# Fitting a nanobody to toxin RelG

The only phenylalanine in our target, toxin RelG from Bacillota, sits on a strand near the start of the chain. Beside it lie helices that mix lysines with leucines, and together they form the site for a 125-residue nanobody. Every structure and binding effect described here is computed, not measured.

The target: MRYNVVFSKTALKQLKKMDNYTKLMLVNWIEKNLGNCEDPRIYGKALKGNLKNQWRYRVGDYRILCNIEDDKLIILVINVGHRREIYK

The starting nanobody: EVQLVESGGGLVQPGGSLRLSCAASGVTADDTLMGWFRQAPGKGREFVATHYRSDTERRTNYADSVKGRFTISRDNAGNSVYLQMNSLRAEDTAVYYCLFLPIVDGDGYRINLYWGQGTQVTVSS

Predicted structure:
Amino acid sequence: MRYNVVFSKTALKQLKKMDNYTKLMLVNWIEKNLGNCEDPRIYGKALKGNLKNQWRYRVGDYRILCNIEDDKLIILVINVGHRREIYK
Amino acid sequence: EVQLVESGGGLVQPGGSLRLSCAASGVTADDTLMGWFRQAPGKGREFVATHYRSDTERRTNYADSVKGRFTISRDNAGNSVYLQMNSLRAEDTAVYYCLFLPIVDGDGYRINLYWGQGTQVTVSS
């Protein structure tokens, strides 16, 4: 069973605000580690108080917040951004 | 189904010029990022230049090491990107990889990154 990554409108807007180098580094990481993966939970950590489907990944100073929809085999990227700005 | 066709590499003397080309096909997207990364032997993949295009915006970005020497350009309507490399130096020797990042709106946004097979650029006296 393999997961697909899609981005929310909010995450896309956040990604578009980044400089191109940072944007590409994050997209590359997401595709390499999460794209078509069998276990989306291997690299990140559950968010505090989460049942099991809200997941956070760290790429340098950046954070990727996702909702893992196991029934649809989708990793929905909710937010991407610098660690100081993302939890809003 | 997405295909990237790269060309233009080769051997050149220091101070010389080369022009790289990359054409993408197999997907339609309003927003696209195209450009180049490079990889020298024994090193990681390094950003070179990108061109972003949407309905309302065109942007280029360059690595500091190539600013003023390299120029990225793009087809008016298509998905072809070009890198004019002038004043080449030995440290520019690398395999140059084209990248294509279409943003496709559907059931969520699909953002996939496609890489070309690479083209060798060698700068040697």
């Amino acid at each position: 069973m393999r997961y697909n990554v899609v981005f929310s409108k909010t995450a896309l807007k956040q990604l578009k605000k980044m400089d191109n180098y940072t944007k590409l580094m994050l997209v590359n990481w997401i595709e390499k580690n999460l794209g078509n993966c069998e276990d989306p939970r291997i690299y990140g950590k559950a968010l505090k108080g989460n049942l099991k489907n809200q997941w956070r990944y760290r790429v340098g100073d950046y954070r990727i917040l996702c909702n893992i929809e196991d029934d649809k085999l989708i990793i929905l990227v909710i937010n991407v951004g610098h660690r100081r700005e993302i939890y809003k | 189904e997405v295909q990237l066709v790269e060309s233009g590499g080769g051997l050149v003397q220091p101070g010389g010029s080369l022009r790289l080309s990359c054409a993408a096909s197999g997907v339609t997207a309003d927003d696209t990022l195209m450009g180049w990364f490079r990889q020298a032997p024994g090193k990681g993949r390094e950003f070179v230049a990108t061109h972003y295009r949407s309905d309302t915006e065109r942007r280029t970005n360059y690595a500091d090491s190539v600013k003023g020497r390299f120029t990225i350009s793009r087809d008016n309507a298509g998905n072809s990107v070009y890198l004019q490399m002038n004043s080449l130096r030995a440290e520019d020797t690398a395999v140059y990889y084209c990248l294509f990042l279409p943003i496709v709106d559907g059931d969520g946004y699909r953002i996939n990154l496609y890489w070309g097979q690479g083209t060798q650029v060698t700068v040697s006296s």

Numbering is sequential along each chain, with no antibody scheme. Each round edits the best design so far and is compared with it. Edited residues always belong to the binder.

## The helical face

We begin with R59M/L113H. In CDR2, R59 lies near the like-charged target K23. In CDR3, L113 rests on the target's L24 and N28 and hydrogen-bonds through its backbone to E31. Is this a predicted gain, loss or wash? A large loss. The variant has no reliable pose, so contacts cannot explain it, though histidine may suit the greasy L24 poorly.

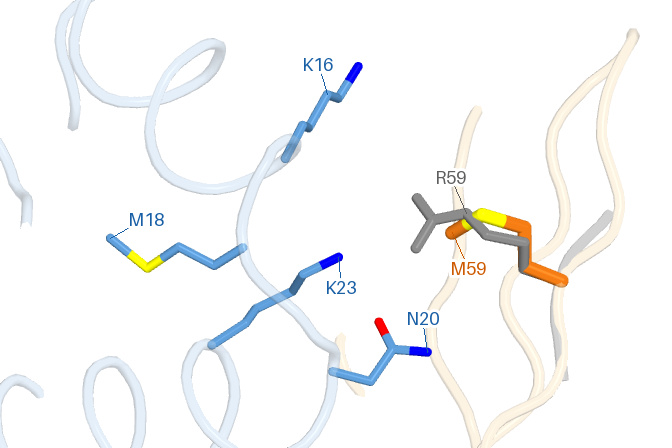
R59M overlaid on the earlier pose near K16, M18, N20 and K23, with the old side chain gray, the new one orange and target residues blue. In every panel, a dashed line is a polar contact in that particular model; the text counts only contacts that most of the models share.

Next comes D30S/N112T. D30 has no lasting contact, and N112 grazes the target's E31. Is the binder predicted to attach better? Yes, and both edits are carried forward. S30 just brushes the target's K16, and T112 still grazes E31. Elsewhere, binder D31 settles against target K16, Y52 against K23, and R59 bonds to the M18 backbone, while some CDR3 packing disappears. A small repositioning may be responsible, but neither edit can be credited alone.

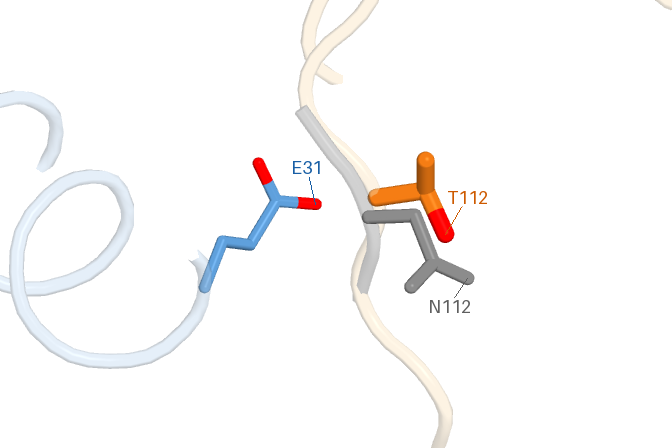
N112T beside the target's E31.

D31L/L33M changes CDR1, where D31 forms a salt bridge with the target's K16 and L33 lies against N20, K23 and L24. Would this disrupt modelled binding? Yes, severely. No dependable pose emerges. The cause could be the missing charge, the longer side chain at 33, or both.

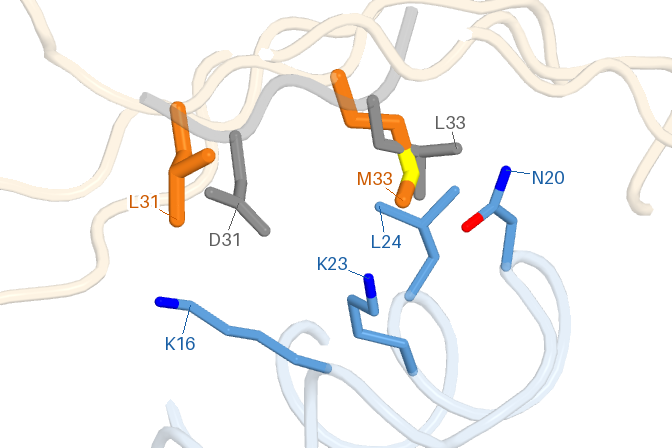
D31L and L33M with the target's K16, N20, K23 and L24.

L33S/L113I replaces that same L33 along with L113, which touches the target's L24 and E31. Does the variant retain, exceed or fall short of the current predicted binding? It falls far short. I113 keeps the backbone bond to E31 and packs against V27 and N28, but S33 hardly reaches K23. Serine is probably too small and polar to cover leucine's patch.

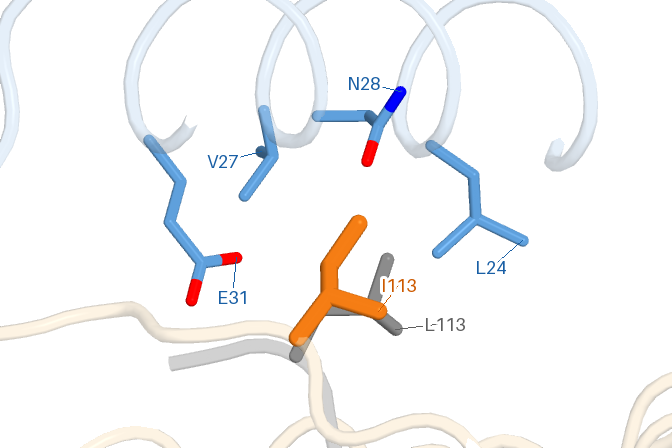
L113I among the target's L24, V27, N28 and E31.

## CDR3 and the neighbouring loops

I111P replaces a side chain nestled against the target's F7, L12 and V27. How does it look for predicted binding? Promising: binding improves, and the edit stays. P111 touches F7, L12 and L15, and the binder's R110 now meets target V5. The compact ring likely fits this hydrophobic patch while steadying the loop.

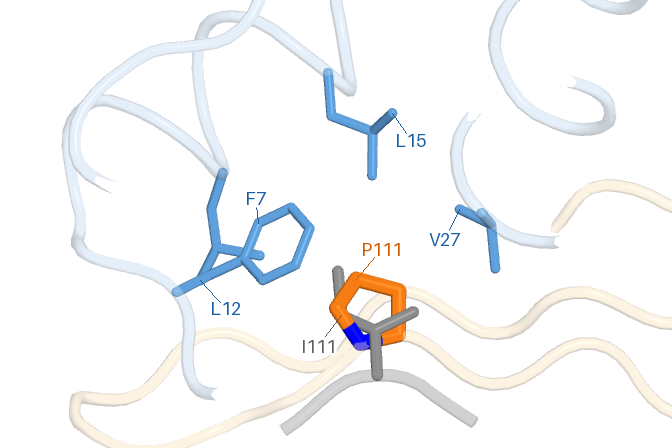
I111P with the target's F7, L12, L15 and V27.

In G106D/T112P, the glycine skims the target's F7 and L12, and the threonine skims E31. Should we expect worse binding? Yes, far worse. D106 only brushes the target's K9, and P112 holds no contact. Binder D105 loses its salt bridge to target K16, and L113 slips off L24. Both edits restrict the backbone, so either might distort the loop.

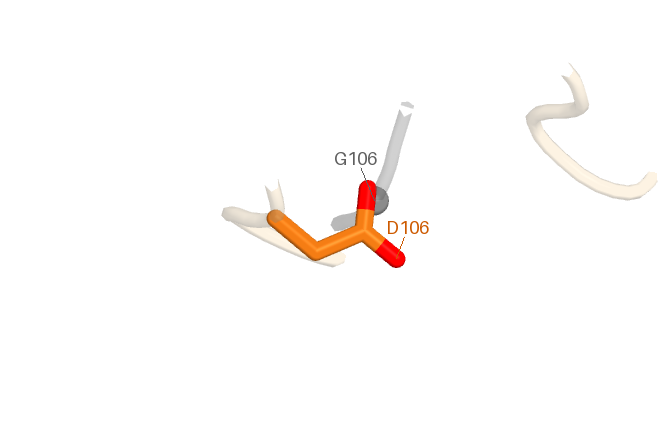
G106D, with no target residue close enough to draw.

R58S alters a CDR2 residue with no regular partner on the target. Do the predictions show a gain, a loss or a wash? A wash, so R58 stays. Serine makes no lasting contact either, which probably explains the indifference.

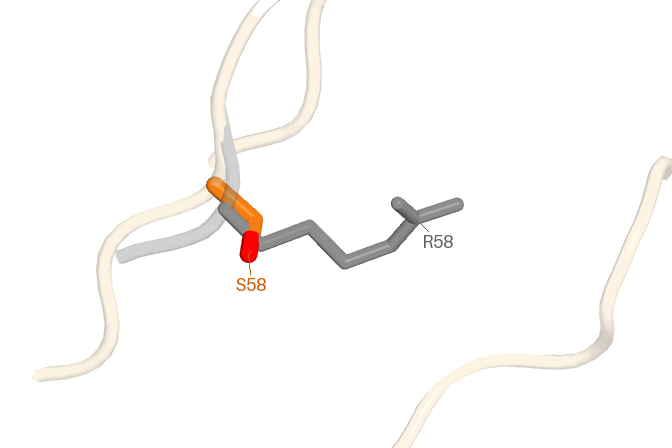
R58S, with no target residue within drawing range.

Now take L33I/L101A. L33 covers the target's N20, K23 and L24, and L101 leans on V27. Is attachment expected to improve? No, it becomes much weaker, with no trustworthy pose. Alanine may leave a gap over V27, and isoleucine branches earlier than leucine, but their effects cannot be separated.

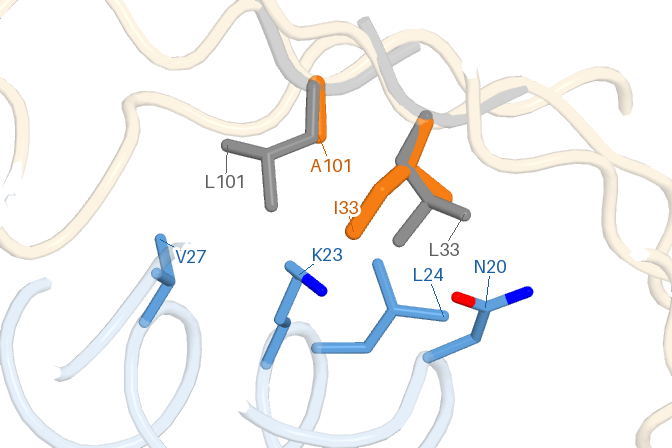
L33I and L101A overlaid on the earlier pose near the target's N20, K23, L24 and V27.

G106L/P111W swaps the glycine that skims the target's F7 and L12, and the proline seated on F7, L12 and L15. Would computed binding be disrupted? Yes, badly, and the pose is uncertain. Both replacements are much bulkier, so crowding is a plausible cause.

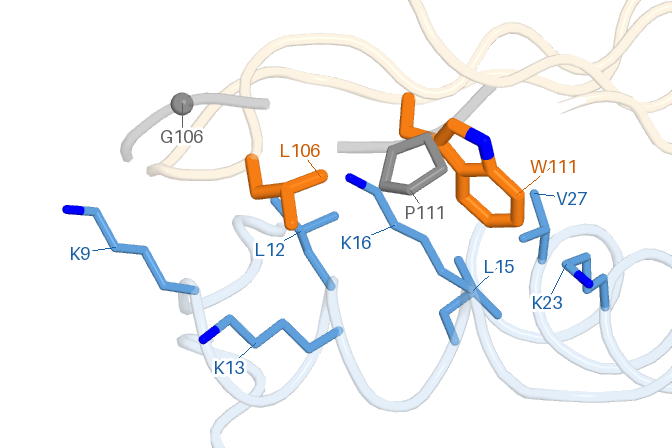
G106L and P111W overlaid on the earlier pose, with target residues including K9, L12, L15 and V27.

Consider R59D/I103D. R59 hydrogen-bonds with the target's M18 and N20, close to K23, while I103 lies on L15, K16 and K23. Does predicted binding hold, rise or fall? It falls steeply, leaving no convincing pose. Acids can pair with lysines, but an aspartate at 103 may be trapped against L15 and the lysines' hydrocarbon stems.

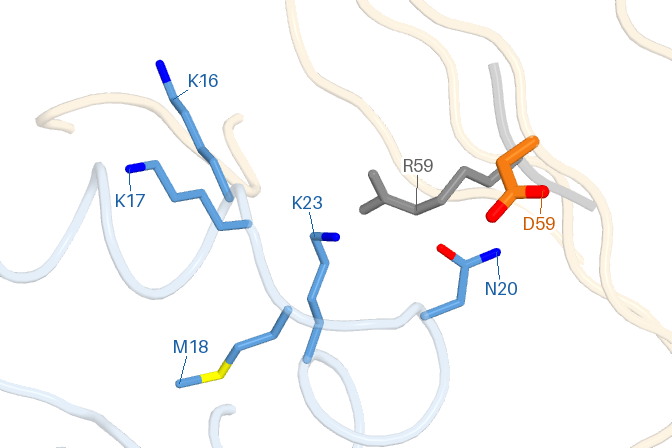
R59D overlaid on the earlier pose near the target's K16, K17, M18, N20 and K23.

R59K/L113N revisits R59, with its bonds to the target's M18 and N20, and L113, which rests on L24. How does this pair look in the model? Poor: binding deteriorates sharply and the pose is unresolved. Lysine preserves the charge at 59, so suspicion falls on placing polar asparagine against L24.

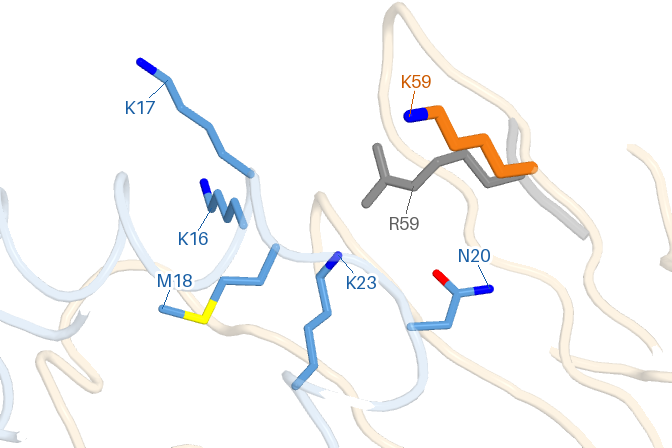
R59K overlaid on the earlier pose beside the target's K16, K17, M18, N20 and K23.

## The rim, the strand and the base of CDR3

D55R reverses the charge of a CDR2 residue with no steady hold on the target. Should the variant be expected to bind worse? No, about the same, and D55 remains. Arginine finds no partner either, so the position is probably too remote for charge to matter.

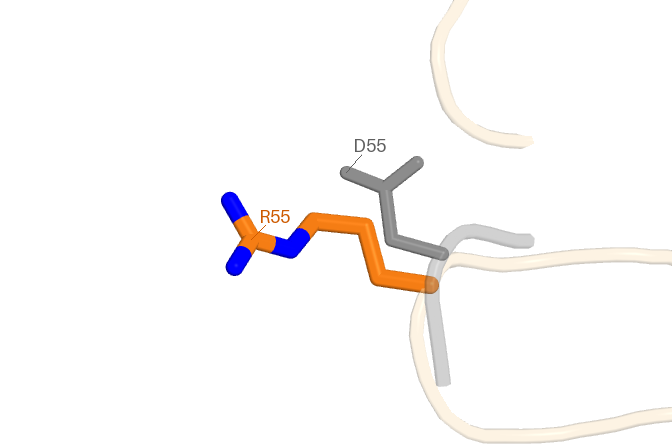
D55R, with no target residue near enough to show.

R110V replaces an arginine lying against V5 on the target's strand. Is the forecast a gain, a loss or a wash? A loss. V110 touches target V6 instead. The long arginine may reach along the strand in a way that valine cannot, although the contacts alone do not settle this.

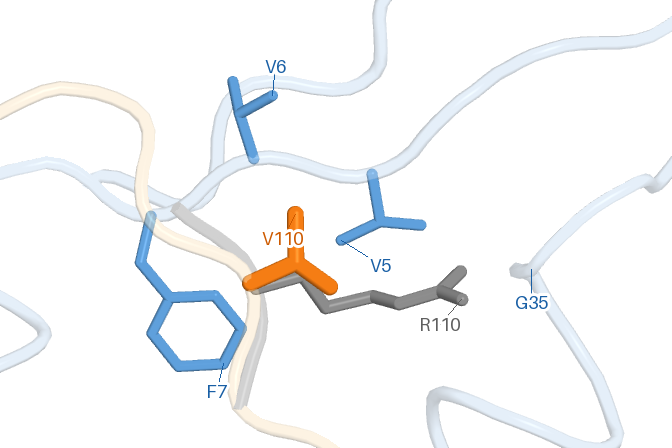
R110V with the target's V5, V6, F7 and G35.

In L99N/G108D, the leucine sits on the target's L24, and the glycine lightly touches V6 and F7. Is the binder predicted to attach better? No, far less well. It adopts a different pose, in which N99 hydrogen-bonds to target N28 and D108 has no stable contact. Losing hydrophobic cover for L24, or glycine's flexibility near the strand, could be responsible.

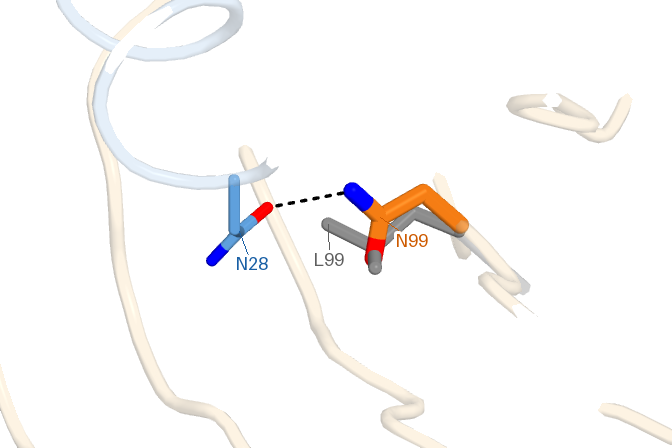
L99N near the target's N28, with the earlier binder overlaid on the variant's pose.

## Around the target's K16 and L24

V104G/L113I changes a valine that grazes the target's L12 and the leucine resting on L24. Would it disrupt predicted binding? No, it enhances binding, and both edits are kept. The G104 backbone bonds to target K16, while I113 packs against L24, V27 and N28 and bonds through its backbone to E31. Binder D107, G108 and R110 gain hydrogen bonds to target K9, F7 and N4, respectively. Glycine may let the loop settle while isoleucine anchors its end, though neither was tested alone. This also suggests that L33S drove the earlier loss with L113I.

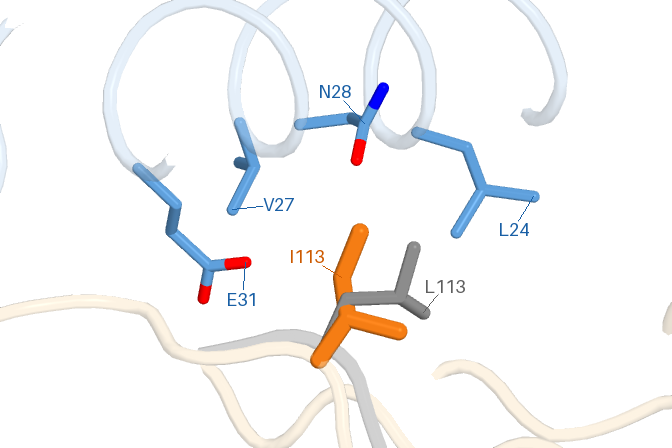
L113I beside the target's L24, V27, N28 and E31.

With R59K/L99V, the arginine being replaced bonds to the backbone of the target's K16 and M18, and the leucine touches L24. Is predicted binding retained, exceeded or reduced? It is retained, and the edits are not adopted. K59 bonds through its backbone to target N20, and V99 still touches L24. Keeping each residue's character seems sufficient, which strengthens the case against L113N in the earlier R59K pair.

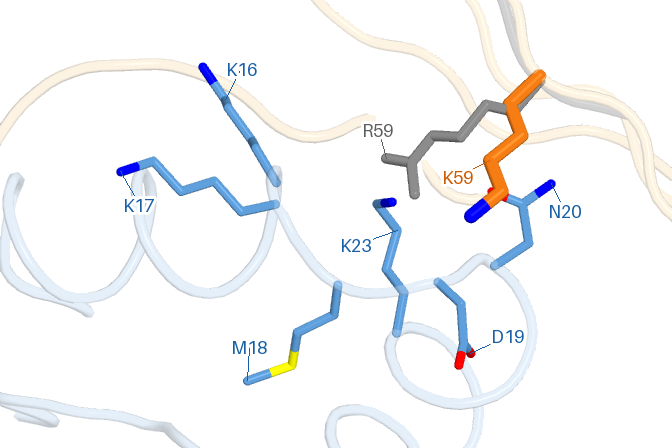
R59K with the target's K16 through N20, and K23.

D31A removes an aspartate that packs against the target's K16 and forms a salt bridge with it. How does that look for computed binding? Unremarkable, with binding about unchanged, so D31 stays. Alanine still touches K16. The salt bridge appears dispensable, perhaps because binder D105 also pairs with that lysine. Lost charge alone is therefore a doubtful explanation for the D31L/L33M result.

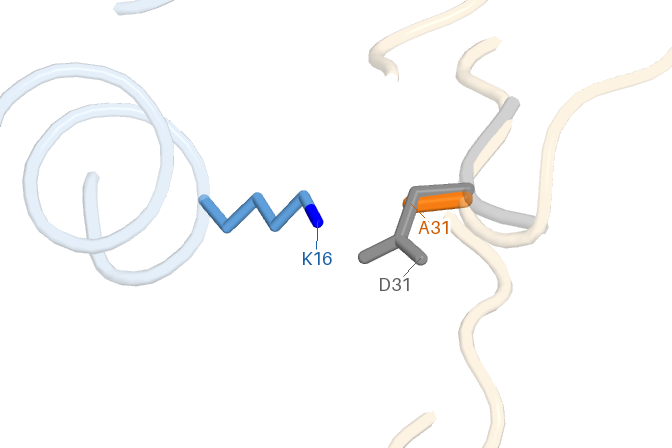
D31A next to the target's K16.

## What RelG wants from a binder

The best design carries D30S/V104G/I111P/N112T/L113I. It is predicted to bind far better than the starting nanobody, with a confidently modelled interface.

Its sequence: EVQLVESGGGLVQPGGSLRLSCAASGVTASDTLMGWFRQAPGKGREFVATHYRSDTERRTNYADSVKGRFTISRDNAGNSVYLQMNSLRAEDTAVYYCLFLPIGDGDGYRPTIYWGQGTQVTVSS

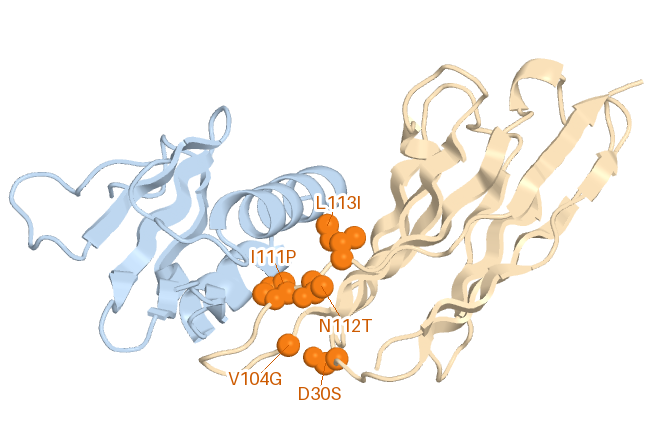
The final complex, with the target pale blue, the binder pale orange and side chains that differ from the start as orange spheres.

The predictions favor close-fitting hydrophobic side chains over the target's helices. Binder L33, L99, L101 and I113 cover the region around target L24 and V27, and I103 lies across L15, K16 and K23. Position 99 appears to accept valine, whereas every pair that replaced L33 fared much worse. At 111, proline is preferred to isoleucine against the target's F7, L12 and L15.

Along the target's strand, the models favor backbone pairing of binder G108 and Y109 with F7, and arginine over valine at 110. The favored CDR3 also has glycines at 104 and 106, with G104 and D105 engaging target K16. Binder T50 and N61 hydrogen-bond to target N20. Position 59 appears to take either arginine or lysine, and the substitutions tried singly at 31, 55 and 58 made little difference.

The predictions argue against polar residues at 33, 99, 103 and 113, a shortened side chain at 101, bulk at 106 or 111, aspartate at 106 or 108, and proline at 112. These warnings come from paired edits, so they identify risky changes without assigning individual blame.